# Designing a minibinder against an ArsR family regulator

The target is an ArsR family transcriptional regulator from Halobacteria, possibly a single domain of the full protein.

Target sequence: MKFKVVPEPAPSIDRIAEVQRAVPLVPDGETSCCVRVMEQAGVPSQDRAKEWLTFLRALELVEETDGEYRRLPREVDPEALRSAFLQRVYLAEEVVATLDAAEEPLAAETVFERLADRLPQWERLRHTDPESVWRERVNRLLEWACTFGLAERVDGAYAGA

Starting binder, 84 residues with three helices: MEKVIRRLAKDLIELDREVDRLESILDSAIELFKEYGLENTEDYRIIVSFLRAQVSYYREAKDEFEEYLDELSARSGFNEKLKQ

The predicted pose of the binder on its target:
Amino acid sequence: MKFKVVPEPAPSIDRIAEVQRAVPLVPDGETSCCVRVMEQAGVPSQDRAKEWLTFLRALELVEETDGEYRRLPREVDPEALRSAFLQRVYLAEEVVATLDAAEEPLAAETVFERLADRLPQWERLRHTDPESVWRERVNRLLEWACTFGLAERVDGAYAGA
Amino acid sequence: MEKVIRRLAKDLIELDREVDRLESILDSAIELFKEYGLENTEDYRIIVSFLRAQVSYYREAKDEFEEYLDELSARSGFNEKLKQ
């Protein structure tokens, strides 16, 4: 399963470890876990905390079973994070491949434009402004790719690492 | 194939709304037990665990349907070229 939502990017994977530590080892309900993420990791709202829980599931650092969440007893390993990001986060592999194929650094808008035909067209029915939603998701994917060492920033643009 | 995808997308959006309603039922049940000071009872534990499992099950069903719809749309990219 590929996960479409990523949280606001952080410059270091240390943030991922910080948020993961807020999730309990003993399974607990979504609301309780979100409150812990907000209080212990400084995430500003329940909606933002839900994004983090989804992302931590994509990265295989948190497990959900029957509506309850728990932290997996696993070190935050950069190589494992890169692999999980590419395999489990929707469009992550395509974003990185777009940068790797380019002869020069690409602005985020250019990356979005090159991927536009691959975006799920049916989502136009789901969102009031689907292009705005997917531009923001692509922006976040590019920044997370940089955090994971899969991309690098070059003067306001992005290149493959 | 576009008409089929459009119809399935509408069904998925409706399923998403039904999952939201079920989540609202769970939240209401939790609040109700707390209102009467019953959140540490066996009955609270059983009912809330059941409702959480139902929300989780239907969310997973919705997510799997969404994944299938994404795959179907991608395979139909050939068909989009033919419509121009």
């Amino acid at each position: 399963m590929k996960f479409k939502v990523v949280p606001e990017p952080a410059p270091s994977i240390d943030r991922i470890a910080e948020v993961q530590r807020a999730v309990p080892l003993v399974p607990d309900g979504e609301t309780s876990c979100c409150v812990r993420v907000m209080e212990q990791a400084g995430v500003p709202s329940q909606d933002r905390a839900k994004e983090w829980l989804t992302f931590l599931r994509a990265l295989e650092l948190v497990e959900e079973t029957d509506g309850e969440y728990r932290r997996l007893p696993r070190e935050v390993d950069p190589e494992a994070l890169r692999s999980a990001f590419l395999q489990r986060v929707y469009l992550a592999e395509e974003v990185v491949a777009t940068l790797d194929a380019a002869e020069e650094p690409l602005a985020a808008e250019t990356v979005f434009e090159r991927l536009a035909d691959r975006l799920p067209q049916w989502e136009r029915l789901r969102h009031t402004d689907p292009e705005s939603v997917w531009r923001e998701r692509v922006n976040r994917l590019l920044e997370w790719a940089c955090t994971f060492g899969l991309a690098e920033r070059v003067d306001g643009a992005y290149a493959g690492a | 194939m576009e008409k089929v995808i459009r119809r399935l997308a509408k069904d998925l959006i409706e399923l998403d709304r039904e999952v939201d309603r079920l989540e609202s039922i769970l939240d209401s049940a939790i609040e109700l037990f707390k209102e009467y000071g019953l959140e540490n009872t066996e009955d609270y534990r059983i009912i809330v665990s059941f409702l959480r499992a139902q929300v989780s099950y239907y969310r997973e069903a919705k997510d799997e349907f969404e994944e299938y719809l994404d795959e179907l749309s991608a395979r139909s990219g050939f068909n989009e070229k033919l419509k121009q």

The target site includes an acidic patch (Glu30, Glu64, Asp66 and Glu68) and a stretch from Gln121 to Arg126, where hydrophobic Trp122 and Leu125 lie among charged residues. The starting binder faces this site with helices 1 and 2.

All structures and binding outcomes here are computed, not measured. Each variant makes one or more swaps in the parent sequence, meaning the best binder so far, and is compared with it.

## 1. Asp70 to Pro

Swapping Asp70 to Pro in helix 2 is expected to hurt greatly. The aspartate forms a salt bridge with target Lys4 and a hydrogen bond with target Trp122, while the variant cannot be placed reliably. Proline removes the carboxylate and tends to break helices, and either effect could be responsible.

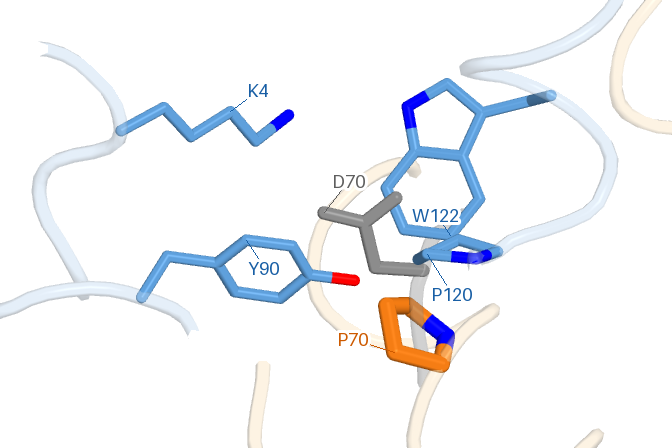
Asp70 to Pro, with the old side chain gray, the new one orange, and target Lys4, Tyr90, Pro120 and Trp122 blue. Here and below, any dashes link polar atoms that lie close in one sampled model; the text goes by what most predictions agree on, which may be fewer bonds.

## 2. Glu66 to Gln and Glu80 to Val

With Glu66 to Gln and Glu80 to Val, the variant is predicted to bind far worse, and its position is uncertain. Glu66 in helix 2 forms salt bridges with target Lys4 and Arg126, whereas Glu80 in helix 3 has no lasting contact. Neutralizing Glu66 is the likelier cause, although the swaps are not separated.

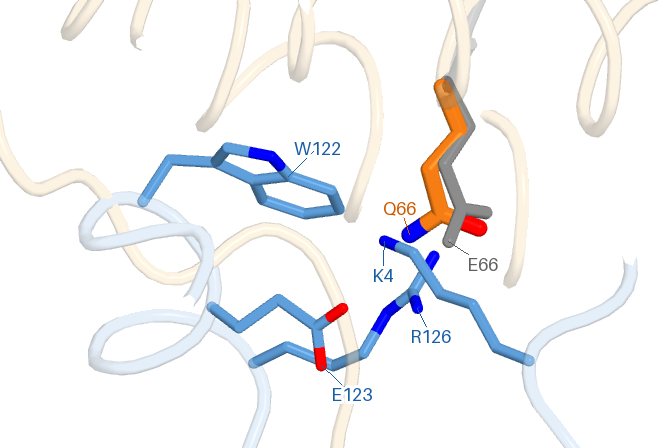
Glu66 to Gln, overlaid on the earlier pose, with target Lys4, Trp122, Glu123 and Arg126.

## 3. Phe78 to Tyr

Phe78 to Tyr, in helix 3, comes out ahead in the prediction. Phenylalanine has no consistent partner, but tyrosine rests against target Trp122, and binder Asn79 gains a hydrogen bond to the backbone of target Gln121. The added hydroxyl may help helix 3 settle against this partly polar surface. This variant becomes the parent sequence.

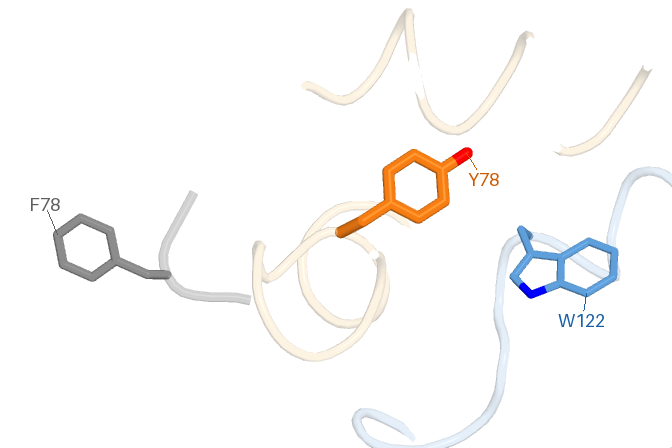
Phe78 to Tyr beside target Trp122, with the old binder overlaid on the new pose.

## 4. Ala53 to Leu

Ala53 to Leu, in helix 2, is inferior by the score. Both side chains touch target Asp66, and binder Asp27 gains a hydrogen bond to target Thr31. A larger hydrophobic group may shield the Asp66 carboxylate from water without offering it a partner.

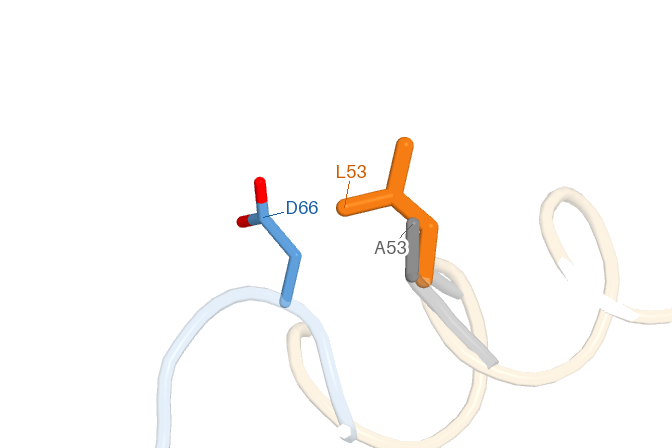
Ala53 to Leu beside target Asp66.

## 5. Glu35 to Lys and Ala53 to Ser

Together, Glu35 to Lys and Ala53 to Ser come out behind in the prediction. Position 35 in helix 1 makes no regular contact either way, and Ser53 still meets target Asp66. Farther off, binder Tyr78 leaves target Trp122, and binder Asn79 loses its hydrogen bond to target Gln121. The local contacts do not explain these losses.

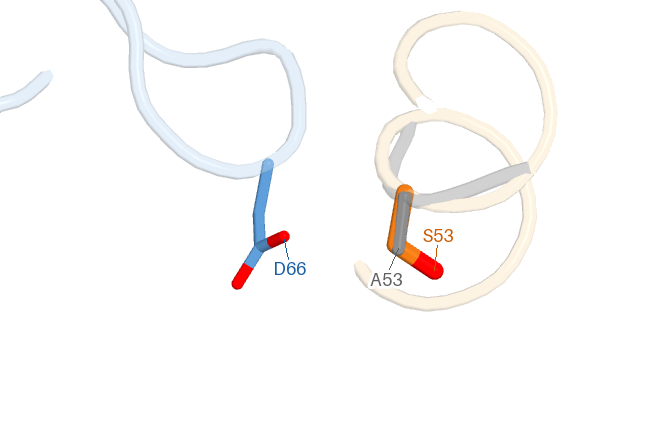
Ala53 to Ser beside target Asp66.

## 6. Asn79 to Phe

Asn79 to Phe, in helix 3, is predicted to bind worse. Asparagine hydrogen-bonds to the target backbone at Leu119 and Gln121, whereas phenylalanine only leans on Gln121. Binder Tyr78 also loses target Trp122, suggesting that the amide holds this helix in place.

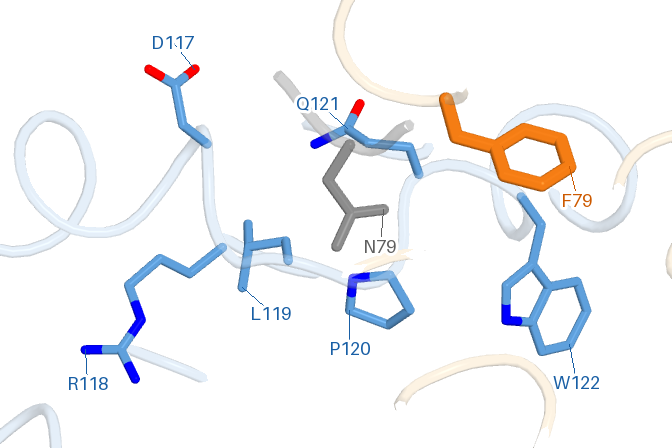
Asn79 to Phe with target residues Asp117 through Trp122.

## 7. Arg6 to Asp and Asp16 to Glu

Arg6 to Asp and Asp16 to Glu, both in helix 1, are jointly expected to help. Arg6 only grazes target Leu125, while Asp6 sits against it and forms a salt bridge with target Arg124. Asp16 scarcely reaches target Arg126, while glutamate, one carbon longer, forms a salt bridge with it. Charge matching and reach plausibly both contribute, and both swaps enter the parent sequence.

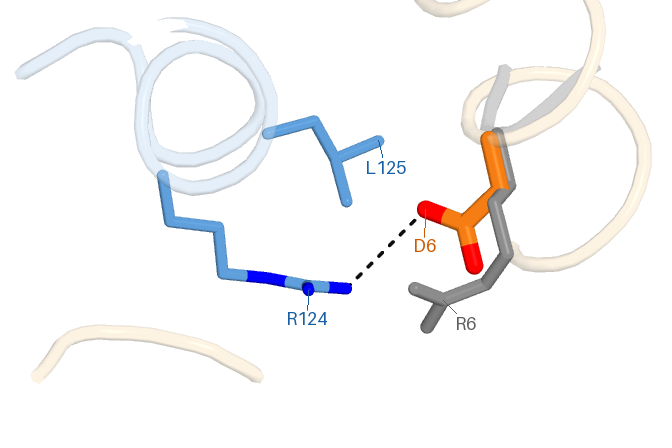
Arg6 to Asp with target Arg124 and Leu125.

## 8. Glu16 to Phe, Arg52 to Leu, Ser73 to Thr and Lys83 to Thr

Combining Glu16 to Phe, Arg52 to Leu, Ser73 to Thr and Lys83 to Thr is far inferior by the score, and yields no dependable pose. Two salt bridges become impossible: Glu16 with target Arg126, and Arg52 in helix 2 with target Glu68. Ser73 in helix 2 and Lys83 in the terminal loop make only marginal contacts, so the lost bridges are the likelier explanation.

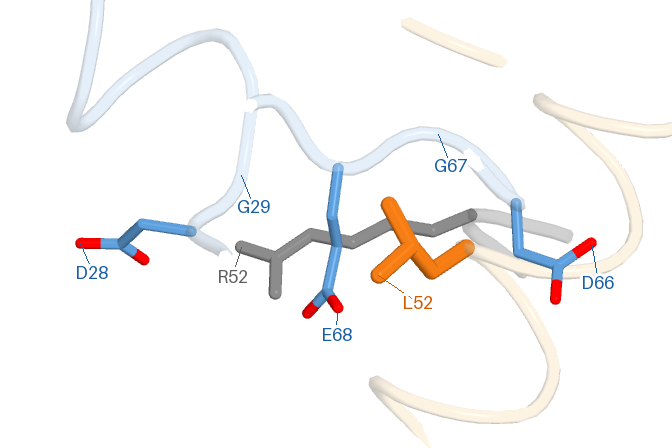
Arg52 to Leu with target Asp28, Gly29, Asp66, Gly67 and Glu68.

## 9. Ile13 to Gln

Ile13 to Gln, in helix 1, is expected to hurt. Isoleucine lies against target Leu125 and Arg126. Glutamine keeps Leu125 and hydrogen-bonds to its backbone, but loses Arg126. The new bond apparently does not repay the loss of a branched hydrophobic fit.

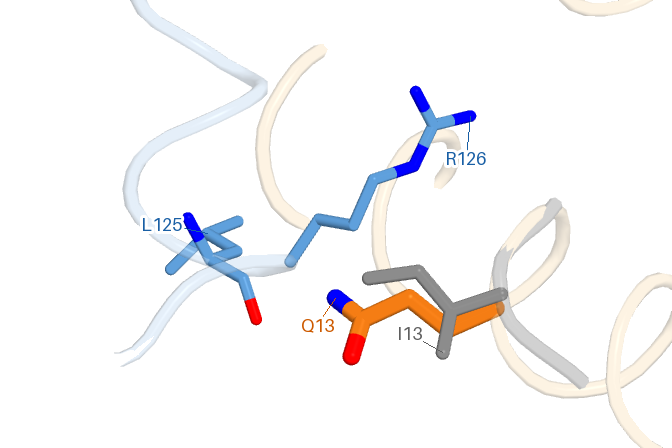
Ile13 to Gln with target Leu125 and Arg126.

## 10. Asp11 to Lys, Ala53 to Lys, Glu60 to Asn and Ala74 to Asn

The variant carrying Asp11 to Lys, Ala53 to Lys, Glu60 to Asn and Ala74 to Asn is predicted to bind better. Position 11 in helix 1 stays without a stable partner. In helix 2, Lys53 keeps the contact with target Asp66, Asn60 newly brushes target Arg57 and Glu64, and Asn74 newly brushes target Asp117 and Arg118. Binder Asp70 also gains target Tyr90, and binder Lys83 settles on target Asp117.

A less negative binder may suit the acidic patch, which could explain why lysine is tolerated at 53 while leucine fares worse. No single swap can be credited, and all four join the parent sequence.

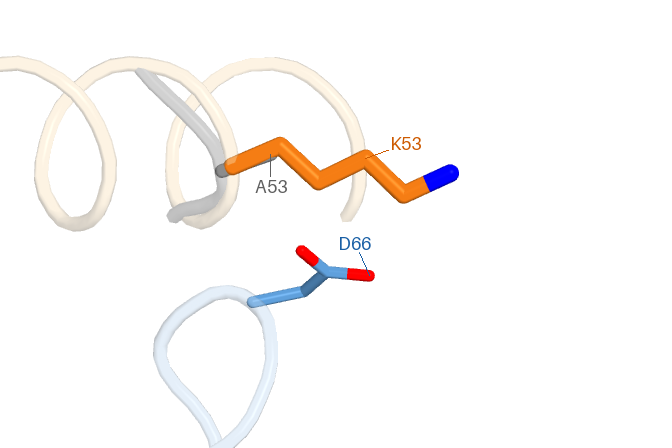
Ala53 to Lys beside target Asp66.

## 11. Asp6 to Arg, Val55 to Ile, Arg59 to Ser and Ser73 to Met

Asp6 to Arg, Val55 to Ile, Arg59 to Ser and Ser73 to Met together come out far behind in the prediction. Position 6 loses its salt bridge with target Arg124. In helix 2, position 59 loses a salt bridge with target Glu30 and a hydrogen bond with target Tyr69, while position 55 remains unengaged. Met73 meets target Gln121 and Leu125, where serine only skims target Trp122, and the binder shifts. Lost charge pairs and added bulk may both matter.

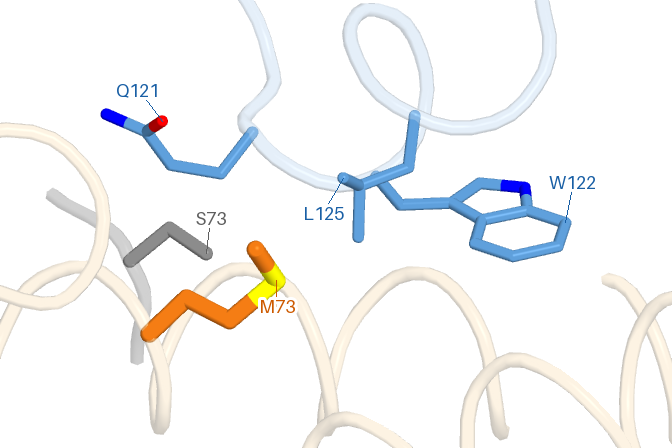
Ser73 to Met with target Gln121, Trp122 and Leu125.

## 12. Ser56 to Lys

Ser56 to Lys, in helix 2, is predicted to bind far worse. Lysine still touches target Asp66 but lacks serine's hydrogen bond to target Glu64. Binder Arg52, Arg59 and Glu66 also lose contacts with target Gly67, Tyr69 and Lys4, respectively. Despite its complementary charge, lysine seems too long for this spot.

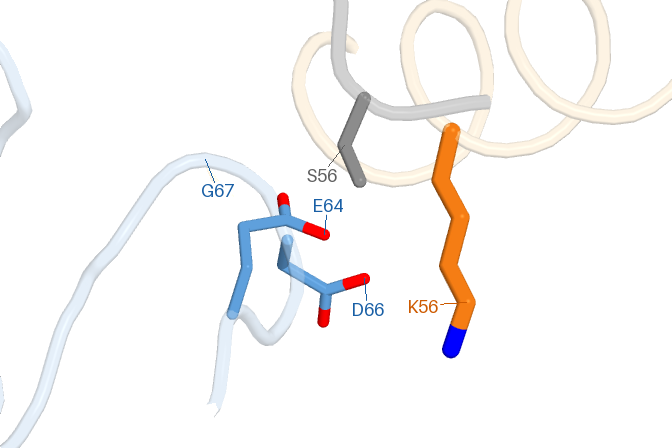
Ser56 to Lys with target Glu64, Asp66 and Gly67.

## 13. Ile5 to Ala

By the score, Ile5 to Ala in helix 1 is inferior. Either residue only grazes target Trp122, so direct contact explains little. Elsewhere, contacts rearrange: binder Ile13 loses target Arg126, for example, while binder Ser73 gains a hydrogen bond to the backbone of target Gln121. Isoleucine may support the interface indirectly.

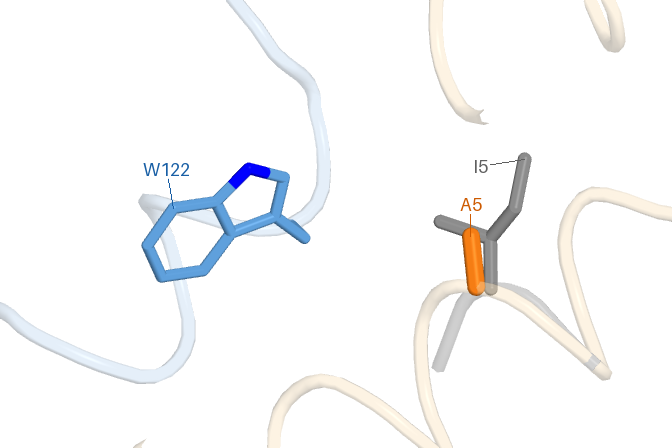
Ile5 to Ala beside target Trp122.

## 14. Ser56 to His

Ser56 to His is expected to hurt. Histidine preserves the hydrogen bond to target Glu64 and lies against target Glu64, Asp66 and Gly67. Yet, as with lysine, binder Arg52 loses target Gly67 and binder Arg59 loses target Tyr69. Bulk probably displaces these neighbors, and the retained bond may explain the milder penalty.

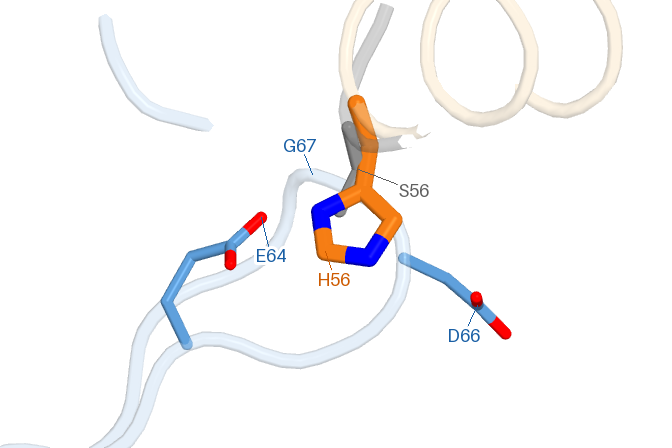
Ser56 to His with target Glu64, Asp66 and Gly67.

## 15. Ile13 to Trp and Ser73 to Leu

Pairing Ile13 to Trp with Ser73 to Leu comes out far behind in the prediction. Position 13 keeps target Arg126 but trades target Leu125 for Trp122, and position 73 moves from the edge of target Trp122 onto Gln121. Binder Ala9 loses target Trp122, and binder Arg59 loses target Tyr69. Either larger side chain could be crowding the interface.

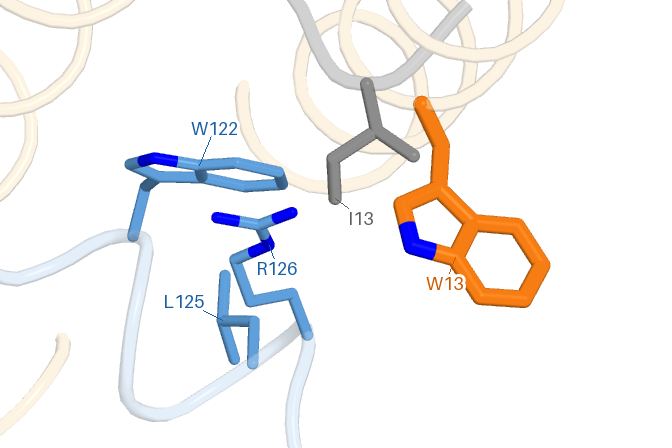
Ile13 to Trp with target Trp122, Leu125 and Arg126.

## What the target wants

The best design is variant 10, which also carries the swaps from variants 3 and 7. It is predicted to bind far better than the start, and its interface is modelled with confidence.

Final sequence: MEKVIDRLAKKLIELEREVDRLESILDSAIELFKEYGLENTEDYRIIVSFLRKQVSYYRNAKDEFEEYLDELSNRSGYNEKLKQ

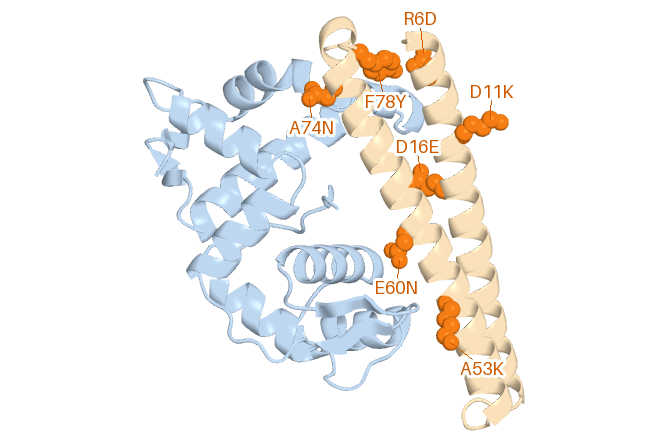
The final complex, with the target pale blue, the binder pale orange, and side chains that differ from the start as orange spheres.

The predictions favor surrounding target Trp122 with binder Ala9, Leu12, Leu69 and Tyr78, with a medium-sized hydrophobic residue at binder position 13 against target Leu125. On helix 3, they prefer tyrosine at 78 and, at 79, an amide that can hydrogen-bond to the target backbone.

They also favor matched charges, although much of that evidence comes from combined swaps. Binder acids at 6, 16, 66 and 70 meet target Arg124, Arg126 and Lys4, while binder Arg52, Lys53 and Arg59 face the acidic patch. Among those basic residues, position 56 does best with a small hydrogen-bonding serine.

The predictions argue against removing these salt bridges, placing proline at 70, enlarging 56, using leucine at 53 or trimming Ile5. Added bulk at 13 or 73 is also suspect, though the large hydrophobic swaps there appear only in combination.